# Mutating a minibinder against a plasmid stabilization system protein

Target, plasmid stabilization system protein: MECKVKFIDLELKHAFEDLEKSDPRLFKEVNKAIQDICQNSFCGRNVKKKLIPKELVQKHKIDNLWIYNLRKDWRLLYSVGRDEIEIIAVILDWMDHKDYEKLFKF

Starting minibinder: NLELHERIAKRSREYAGIAYGLSEERSAALEVRVWRKEGARSPDDDRVYIAEVTDPESGRRAEFVVDVDDDNSFAFHPGPRPLN

Here is the predicted structure of the unmutated complex.
């Protein structure tokens, strides 16, 4: 099966590329997550639809949200879609615990 | 509860169809069994359901673990695989 994982925008893609230098441990964690999602887009945890932050729905026009737990309470957020005959997993963001709680309004 | 089972089954067909690379028509033809796993609770104290999806043409099977909240909203946990 061909791997179809994309970043939501160029800003996030460049942020990922910059991580290799600025935070190599986090870079390896995000890279591992991308590899796992590439093998199985459903390897993360599905967020209940009513709990998806409306901010993300409005900004990215998603109807599903998945969370991949990174180490040390970091979270990688992604959405799964189908583009014709391919599964596309779109990386939306990664964030630490504080930012995650703020986004989900815990 | 029949309504809850049908909503879970619908989402299970959608996700399994994506995982198997099926059209929407083929995905709708997937067979799904949904049942509550008695005695099981999620870390958030949600009810736990199982959705077993079978593609009758290929014989492929997928199992989803589904956490169901008090208001019957639900979320799937790790993609198609057997329960641990």
């Amino acid at each position: 099966m061909e791997c179809k994982v994309k970043f939501i925008d160029l800003e996030l893609k460049h942020a990922f590329e910059d991580l290799e230098k600025s935070d190599p441990r986090l870079f390896k964690e995000v890279n591992k997550a991308i590899q796992d999602i590439c093998q199985n887009s459903f390897c993360g945890r599905n967020v209940k639809k009513k709990l998806i932050p409306k901010e993300l729905v409005q900004k990215h026009k998603i109807d599903n949200l998945w969370i991949y737990n990174l180490r040390k309470d970091w979270r990688l957020l992604y959405s799964v879609g189908r583009d014709e005959i391919e599964i596309i997993a779109v990386i939306l963001d990664w964030m630490d615990h504080k930012d995650y709680e703020k986004l989900f309004k815990f | 509860n029949l309504e809850l089972h049908e909503r879970i089954a619908k989402r299970s067909r959608e996700y399994a169809g994506i995982a198997y690379g099926l059209s929407e028509e083929r995905s709708a033809a997937l067979e799904v069994r949904v049942w509550r796993k008695e005695g099981a609770r999620s870390p958030d104290d949600d009810r736990v359901y199982i959705a077993e999806v079978t593609d009758p043409e290929s014989g492929r099977r997928a199992e989803f673990v589904v956490d169901v909240d008090d208001d019957n909203s639900f979320a799937f946990h790790p993609g198609p695989r057997p329960l641990n």

All structures and changes in binding described here were computed by a model that evaluates predicted interfaces, and none was measured.

## 1. S27E

The mutation S27E, in the binder's second helix, gave a much higher predicted affinity than the starting design. Serine had only grazed the target's R82, whereas the longer, negatively charged glutamate formed a salt bridge with it. That pairing probably supplied much of the gain. Elsewhere, binder residues I18, E24 and S73 settled against target residues V80, R82 and K48 respectively, while binder D71 lost its packing against target K50. This variant became the incumbent, the design on which further mutations were made.

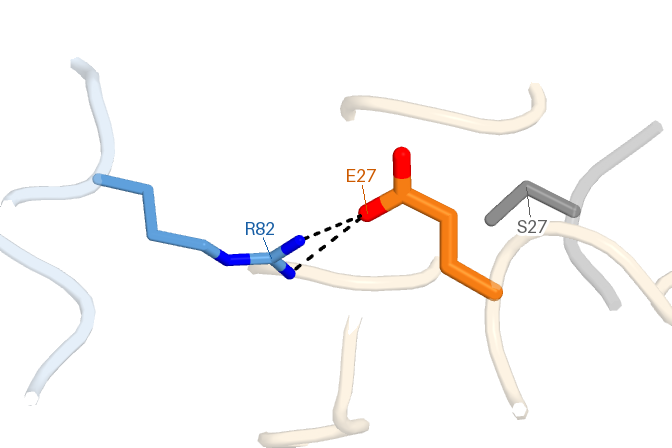
S27E beside target R82, with the old side chain in gray, the new one in orange and the target in blue. In every panel, a dashed line is a polar contact in that particular model; only those that persist from model to model count as bonds in the text.

## 2. I18K

With I18K in the binder's first helix, the modelled interaction became far weaker. Isoleucine had rested on a largely nonpolar patch formed by the target's F42, V80, G81 and I87. The lysine variant could not be placed on the target with confidence, so its contacts are unknown. A likely cause is the cost of taking a charged amine out of water and setting it against a hydrophobic surface.

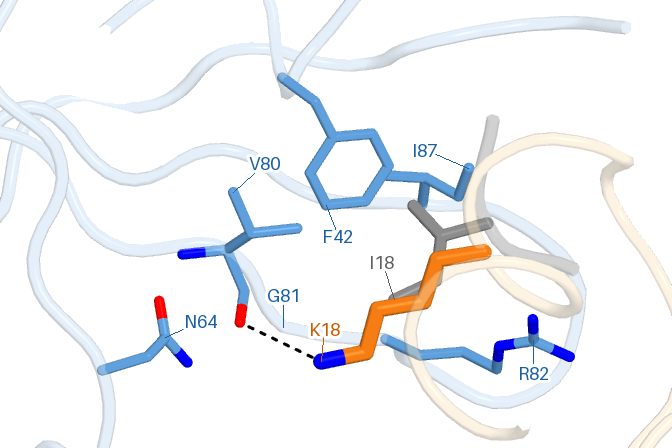
I18K among target residues F42, N64, V80, G81, R82 and I87.

## 3. E38P

Predicted affinity decreased sharply with E38P, in a binder loop. Neither residue had a lasting contact with the target, yet packing was lost between binder S73 and target K48, and between binder P78 and target C43. Local contacts do not explain this result. Proline restricts the backbone and may have distorted the fold that presents the binding surface.

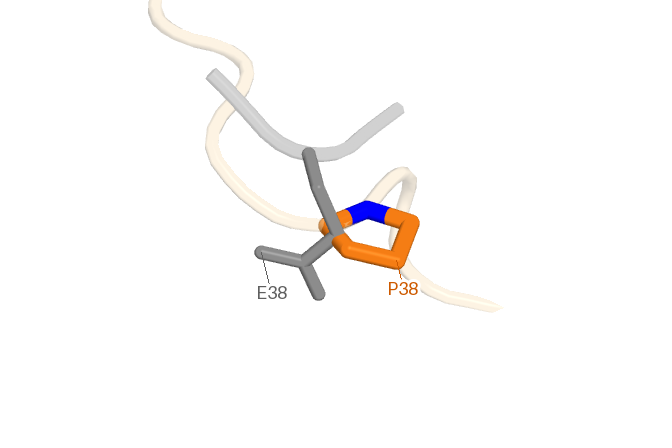
E38P, with no target residue near enough to be drawn.

## 4. G21Y

G21Y, in the loop after the binder's first helix, made predicted affinity much lower. Glycine had merely brushed the target's I87. Tyrosine lay against target M1 and hydrogen-bonded to the backbone of target E2, and binder P80 gained contact with target F42. However, binder R11 lost its hydrogen bond to the backbone of target D63, and binder E24 and P78 came away from target R82 and C43. The bulky ring seems to have made its new contacts at the expense of the wider fit.

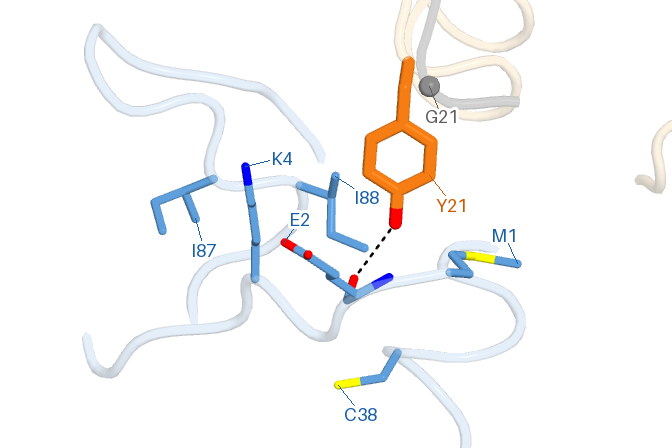
G21Y with target residues M1, E2, K4, C38, I87 and I88.

## 5. F74Y

The variant carrying F74Y, in the binder's fourth strand, had a far weaker modelled interaction than the incumbent. Both rings made only glancing contact with the target's N46, K48 and K49. Elsewhere, the hydrogen bond from binder R11 to the backbone of target D63 disappeared, as did the packing of binder S73 against target K48. Phenylalanine may fit a space in the binder so closely that even an added hydroxyl disturbs nearby interface residues.

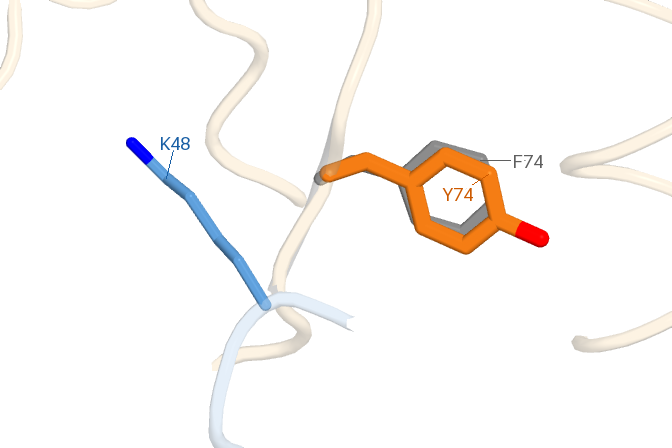
F74Y next to target K48.

## 6. S73E

S73E, also in the fourth strand, greatly decreased predicted affinity. Serine had fitted against both K48 and K50 of the target, but glutamate kept only the K50 contact. Binder Y15 gained packing with target N64, while binder I18 and E24 lost theirs with target F42 and R82. Although an acid looks well suited to a pair of lysines, this one formed no salt bridge, and its side chain was perhaps too long for the site.

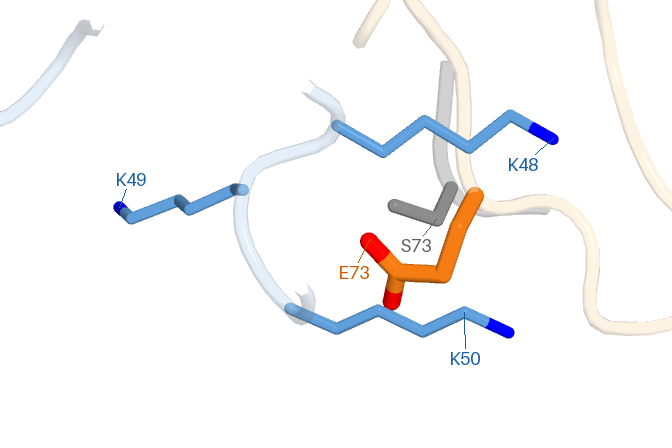
S73E alongside target K48, K49 and K50.

## 7. A75G

When A75G was introduced into the same strand, the modelled interaction got much weaker. Alanine had nestled against the target's N46 and K48, and with glycine no reliable bound arrangement emerged. Removing the methyl group takes away packing surface and also makes a strand more flexible. Either effect could have contributed.

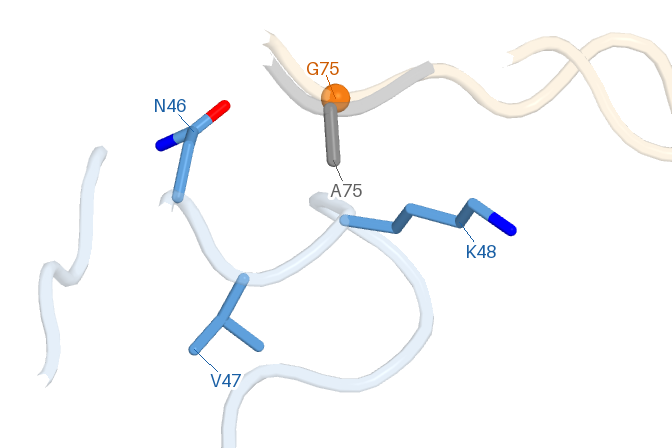
A75G facing target N46, V47 and K48.

## 8. F74S

Predicted affinity was far lower with F74S, in the fourth strand. Phenylalanine had only skimmed the target's N46, K48 and K49, yet the serine variant yielded no dependable model of the complex. Such light contacts hardly account for the loss. Together with F74Y, the result suggests that the ring supports the binder's own structure in a way that a small polar side chain cannot.

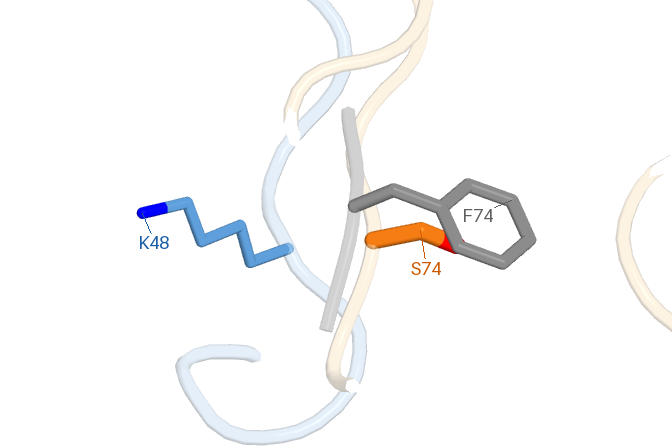
F74S near target K48.

## 9. D69G

D69G, in the binder's third strand, brought a large decrease in predicted affinity. Aspartate had lain against the target's K48 and formed salt bridges with both K48 and K50. With glycine, the binder's position on the target became uncertain. The simplest inference is that these lysines need a well-placed negative charge opposite them, although a looser backbone may also have mattered.

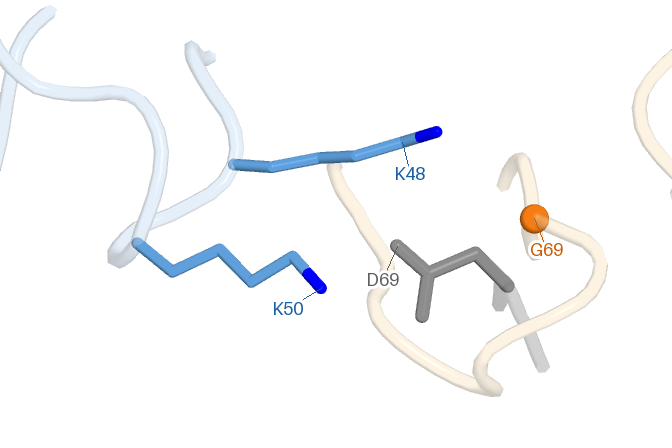
D69G opposite target K48 and K50.

## 10. G17A

With G17A in the first helix, the modelled interaction became stronger. Glycine had made marginal contact with the target's R82 and I87, and alanine did so with R82 alone. The neighbouring binder residue I18 exchanged packing against target I87 for packing against R82, while binder F76 lost its packing with target N46. Alanine favors a helix more than glycine does, so it may have steadied the segment carrying I18. The new incumbent was S27E+G17A.

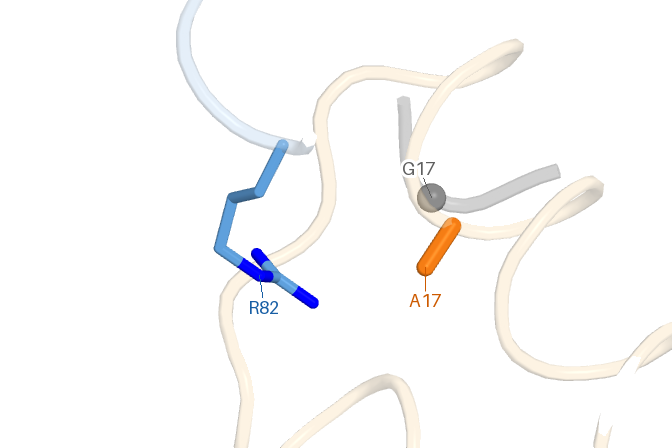
G17A beside target R82.

## 11. D69M

The third-strand mutation D69M left predicted affinity much lower than the incumbent's. Aspartate had still bridged the target's K48 and K50, whereas the methionine variant could not be positioned reliably. Methionine offers ample surface for packing but no charge. Since both a tiny and a large neutral replacement fared badly, the missing carboxylate is the likeliest common cause.

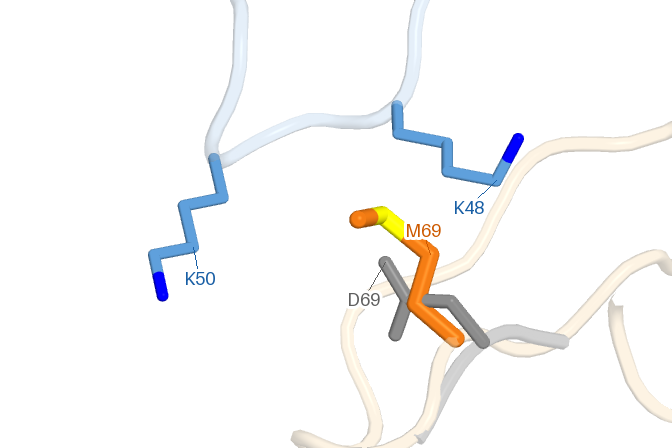
D69M with target K48 and K50.

## 12. F74L

The modelled interaction weakened greatly with F74L, in the fourth strand. Phenylalanine had again been at the fringe of the target's N46, K48 and K49, and leucine gave no trustworthy complex to compare. Leucine is hydrophobic, but branched rather than flat. Taken with the tyrosine and serine variants, this points to a need for the particular shape of an unsubstituted phenyl ring.

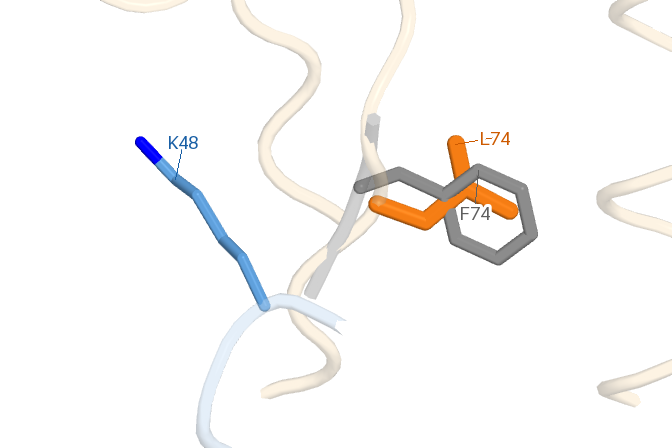
F74L close to target K48.

## 13. S23Q

S23Q, in the loop leading into the binder's second helix, decreased predicted affinity. Serine had lightly touched the target's R82, while glutamine found no steady partner. Binder Y15 gained a hydrogen bond to target W66 and contact with target V80, and binder I18 reached target I88. In exchange, binder I18 and A19 lost their packing with target F42, and binder E24 with target R82. Those losses apparently outweighed the gains.

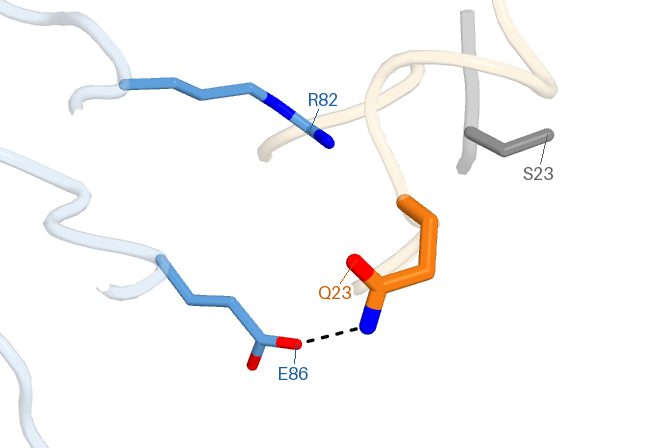
S23Q near target R82 and E86.

## 14. P78G

Predicted affinity increased greatly with P78G, in the loop after the binder's fourth strand. Proline had grazed the target's F42, and glycine made similarly faint contact with F42 and W66. The clearer changes lay elsewhere: binder Y15 gained a hydrogen bond to target W66, and binder A19 lost its packing with F42.

A more flexible loop may have let the binder seat itself better. The Y15 bond is unlikely to be sufficient alone, since it had also appeared with S23Q, but this time I18 stayed against F42. The incumbent became S27E+G17A+P78G.

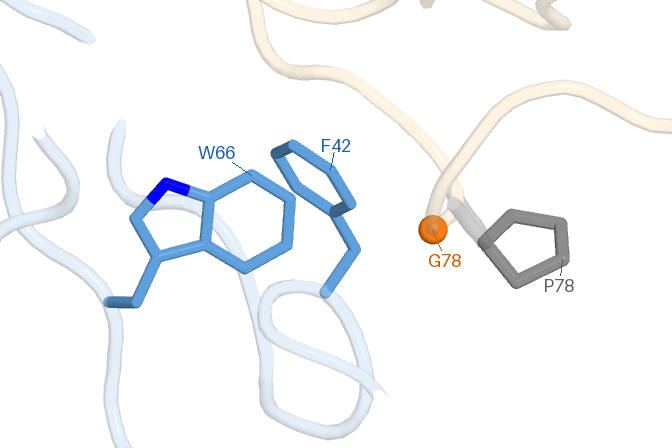
P78G with target F42 and W66.

## 15. S73D

S73D, in the fourth strand, left predicted affinity about the same. Serine had rested against the target's K50 and hydrogen-bonded to its backbone. Aspartate contacted target K48, K49 and K50 and bonded to the backbones of the last two, but binder D69 lost its salt bridges to K48 and K50. Shorter than glutamate, aspartate seems to have fitted the site while merely taking over from D69 at the same lysines. The incumbent kept its serine.

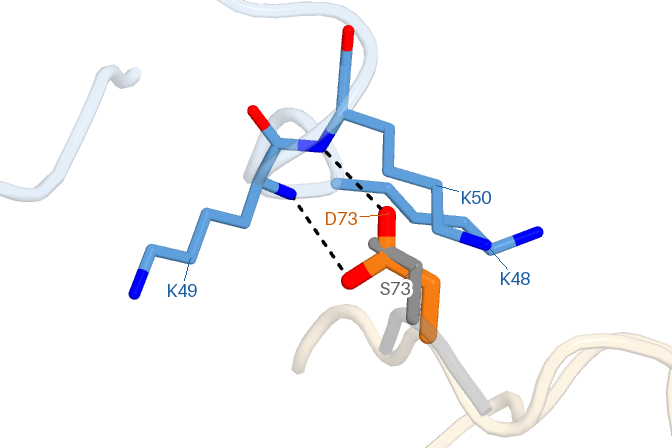
S73D alongside target K48, K49 and K50.

## 16. E31P

With E31P in the binder's first strand, the modelled interaction was essentially unchanged. Neither glutamate nor proline engaged the target steadily, and no contacts shifted elsewhere. Proline often disrupts strands, but the model tolerated it here, in contrast to position 38. The mutation was not carried forward.

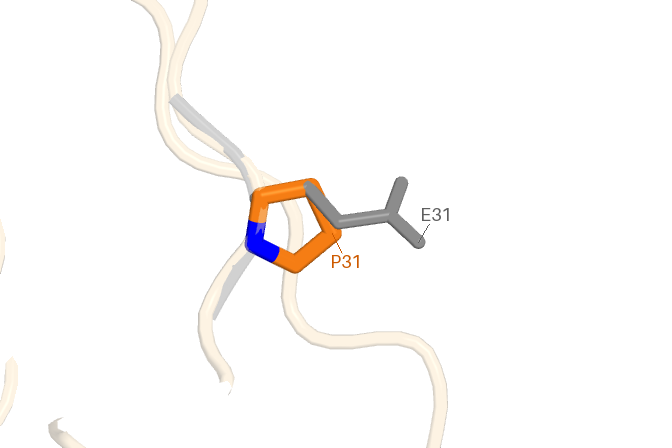
E31P, with no target residue close enough to appear.

## 17. F76Y

The variant with F76Y, in the fourth strand, roughly matched the incumbent in predicted affinity. Both residues hydrogen-bonded through their backbone to the target's N46, and tyrosine added packing against target N46 and W66. The extra contact brought no evident benefit, suggesting that the shared backbone bond mattered more. Phenylalanine was retained.

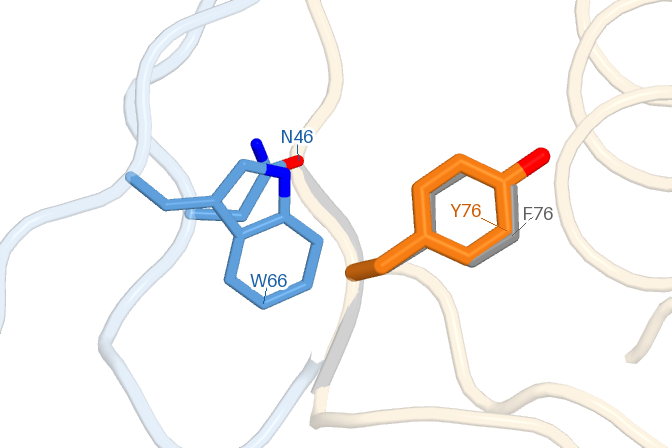
F76Y beside target N46 and W66.

## 18. F76P

At the same position, F76P made the modelled interaction weaker. The backbone hydrogen bond to the target's N46 was lost, leaving proline in only slight contact with N46 and W66. Binder D69 also lost its salt bridge to target K48. Unlike phenylalanine and tyrosine, proline has no backbone amide hydrogen to donate, which plausibly explains why it served less well in this strand.

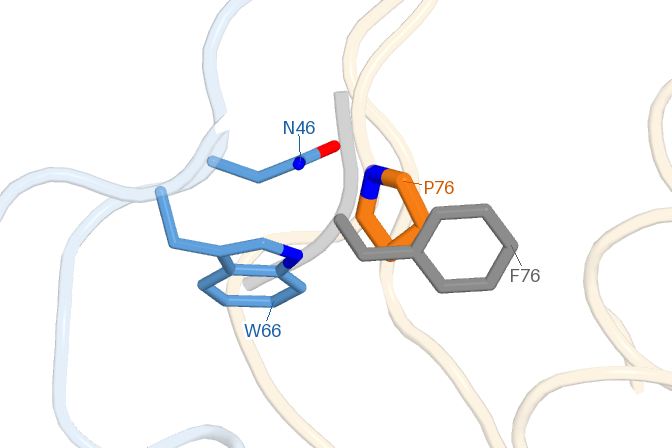
F76P facing target N46 and W66.

## 19. L22F

Predicted affinity hardly moved with L22F, in the loop after the first helix. Leucine and phenylalanine each made a backbone hydrogen bond to the target's R82, and the other contacts stayed as they were. A bond made by the main chain can survive a change of side chain, which probably accounts for the tolerance. The incumbent remained in place.

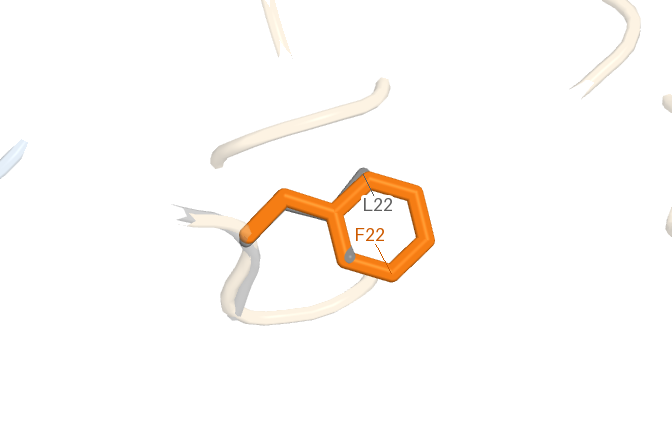
L22F, with no target residue within drawing range.

## The final design and what the target favors

The best design was S27E+G17A+P78G, with a confidently modelled interface and a far higher predicted affinity than the start.

Final sequence: NLELHERIAKRSREYAAIAYGLSEEREAALEVRVWRKEGARSPDDDRVYIAEVTDPESGRRAEFVVDVDDDNSFAFHGGPRPLN

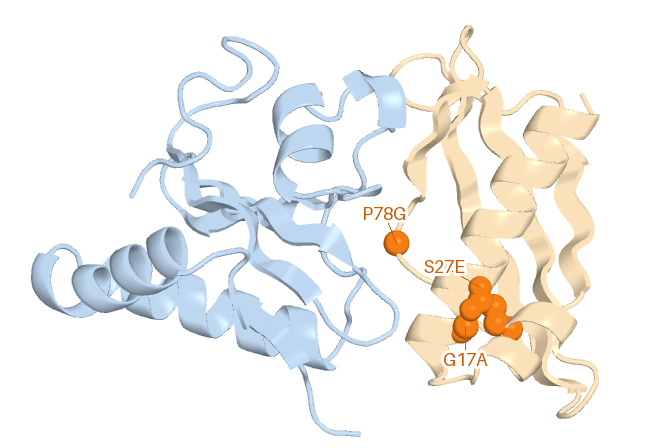
The final complex, with the target in pale blue, the binder in pale orange and side chains that differ from the start as orange spheres.

The predictions favor acidic side chains placed precisely against the target's basic residues. Binder E27 paired with target R82, which also contacted binder E24 and the backbone of L22. Binder D69 bridged target K48 and K50, supported by binder D46 at K48 and D71 at K50. In a pair of the reverse polarity, binder R11 met target D63.

They also favor nonpolar cover for the target's hydrophobic patch. Binder I18 lay across target F42, V80, G81 and R82, while binder Y15 rested against target F42 and W66 and hydrogen-bonded to the latter. Along the binder's fourth strand, the preferences are for a short serine or aspartate at 73, phenylalanine at 74, alanine at 75, and a residue at 76 whose backbone can bond to target N46. Alanine at binder position 17 and glycine at 78 are favored despite little direct contact, probably for their effects on the backbone.

The changes to avoid in the binder, on these predictions, are lysine at 18, loss of the acid at 69, longer or bulkier side chains at 21, 23 and 73, glycine at 75, proline at 38 or 76, and even conservative replacement of F74. A new contact offered little when it displaced those already holding the modelled interface together.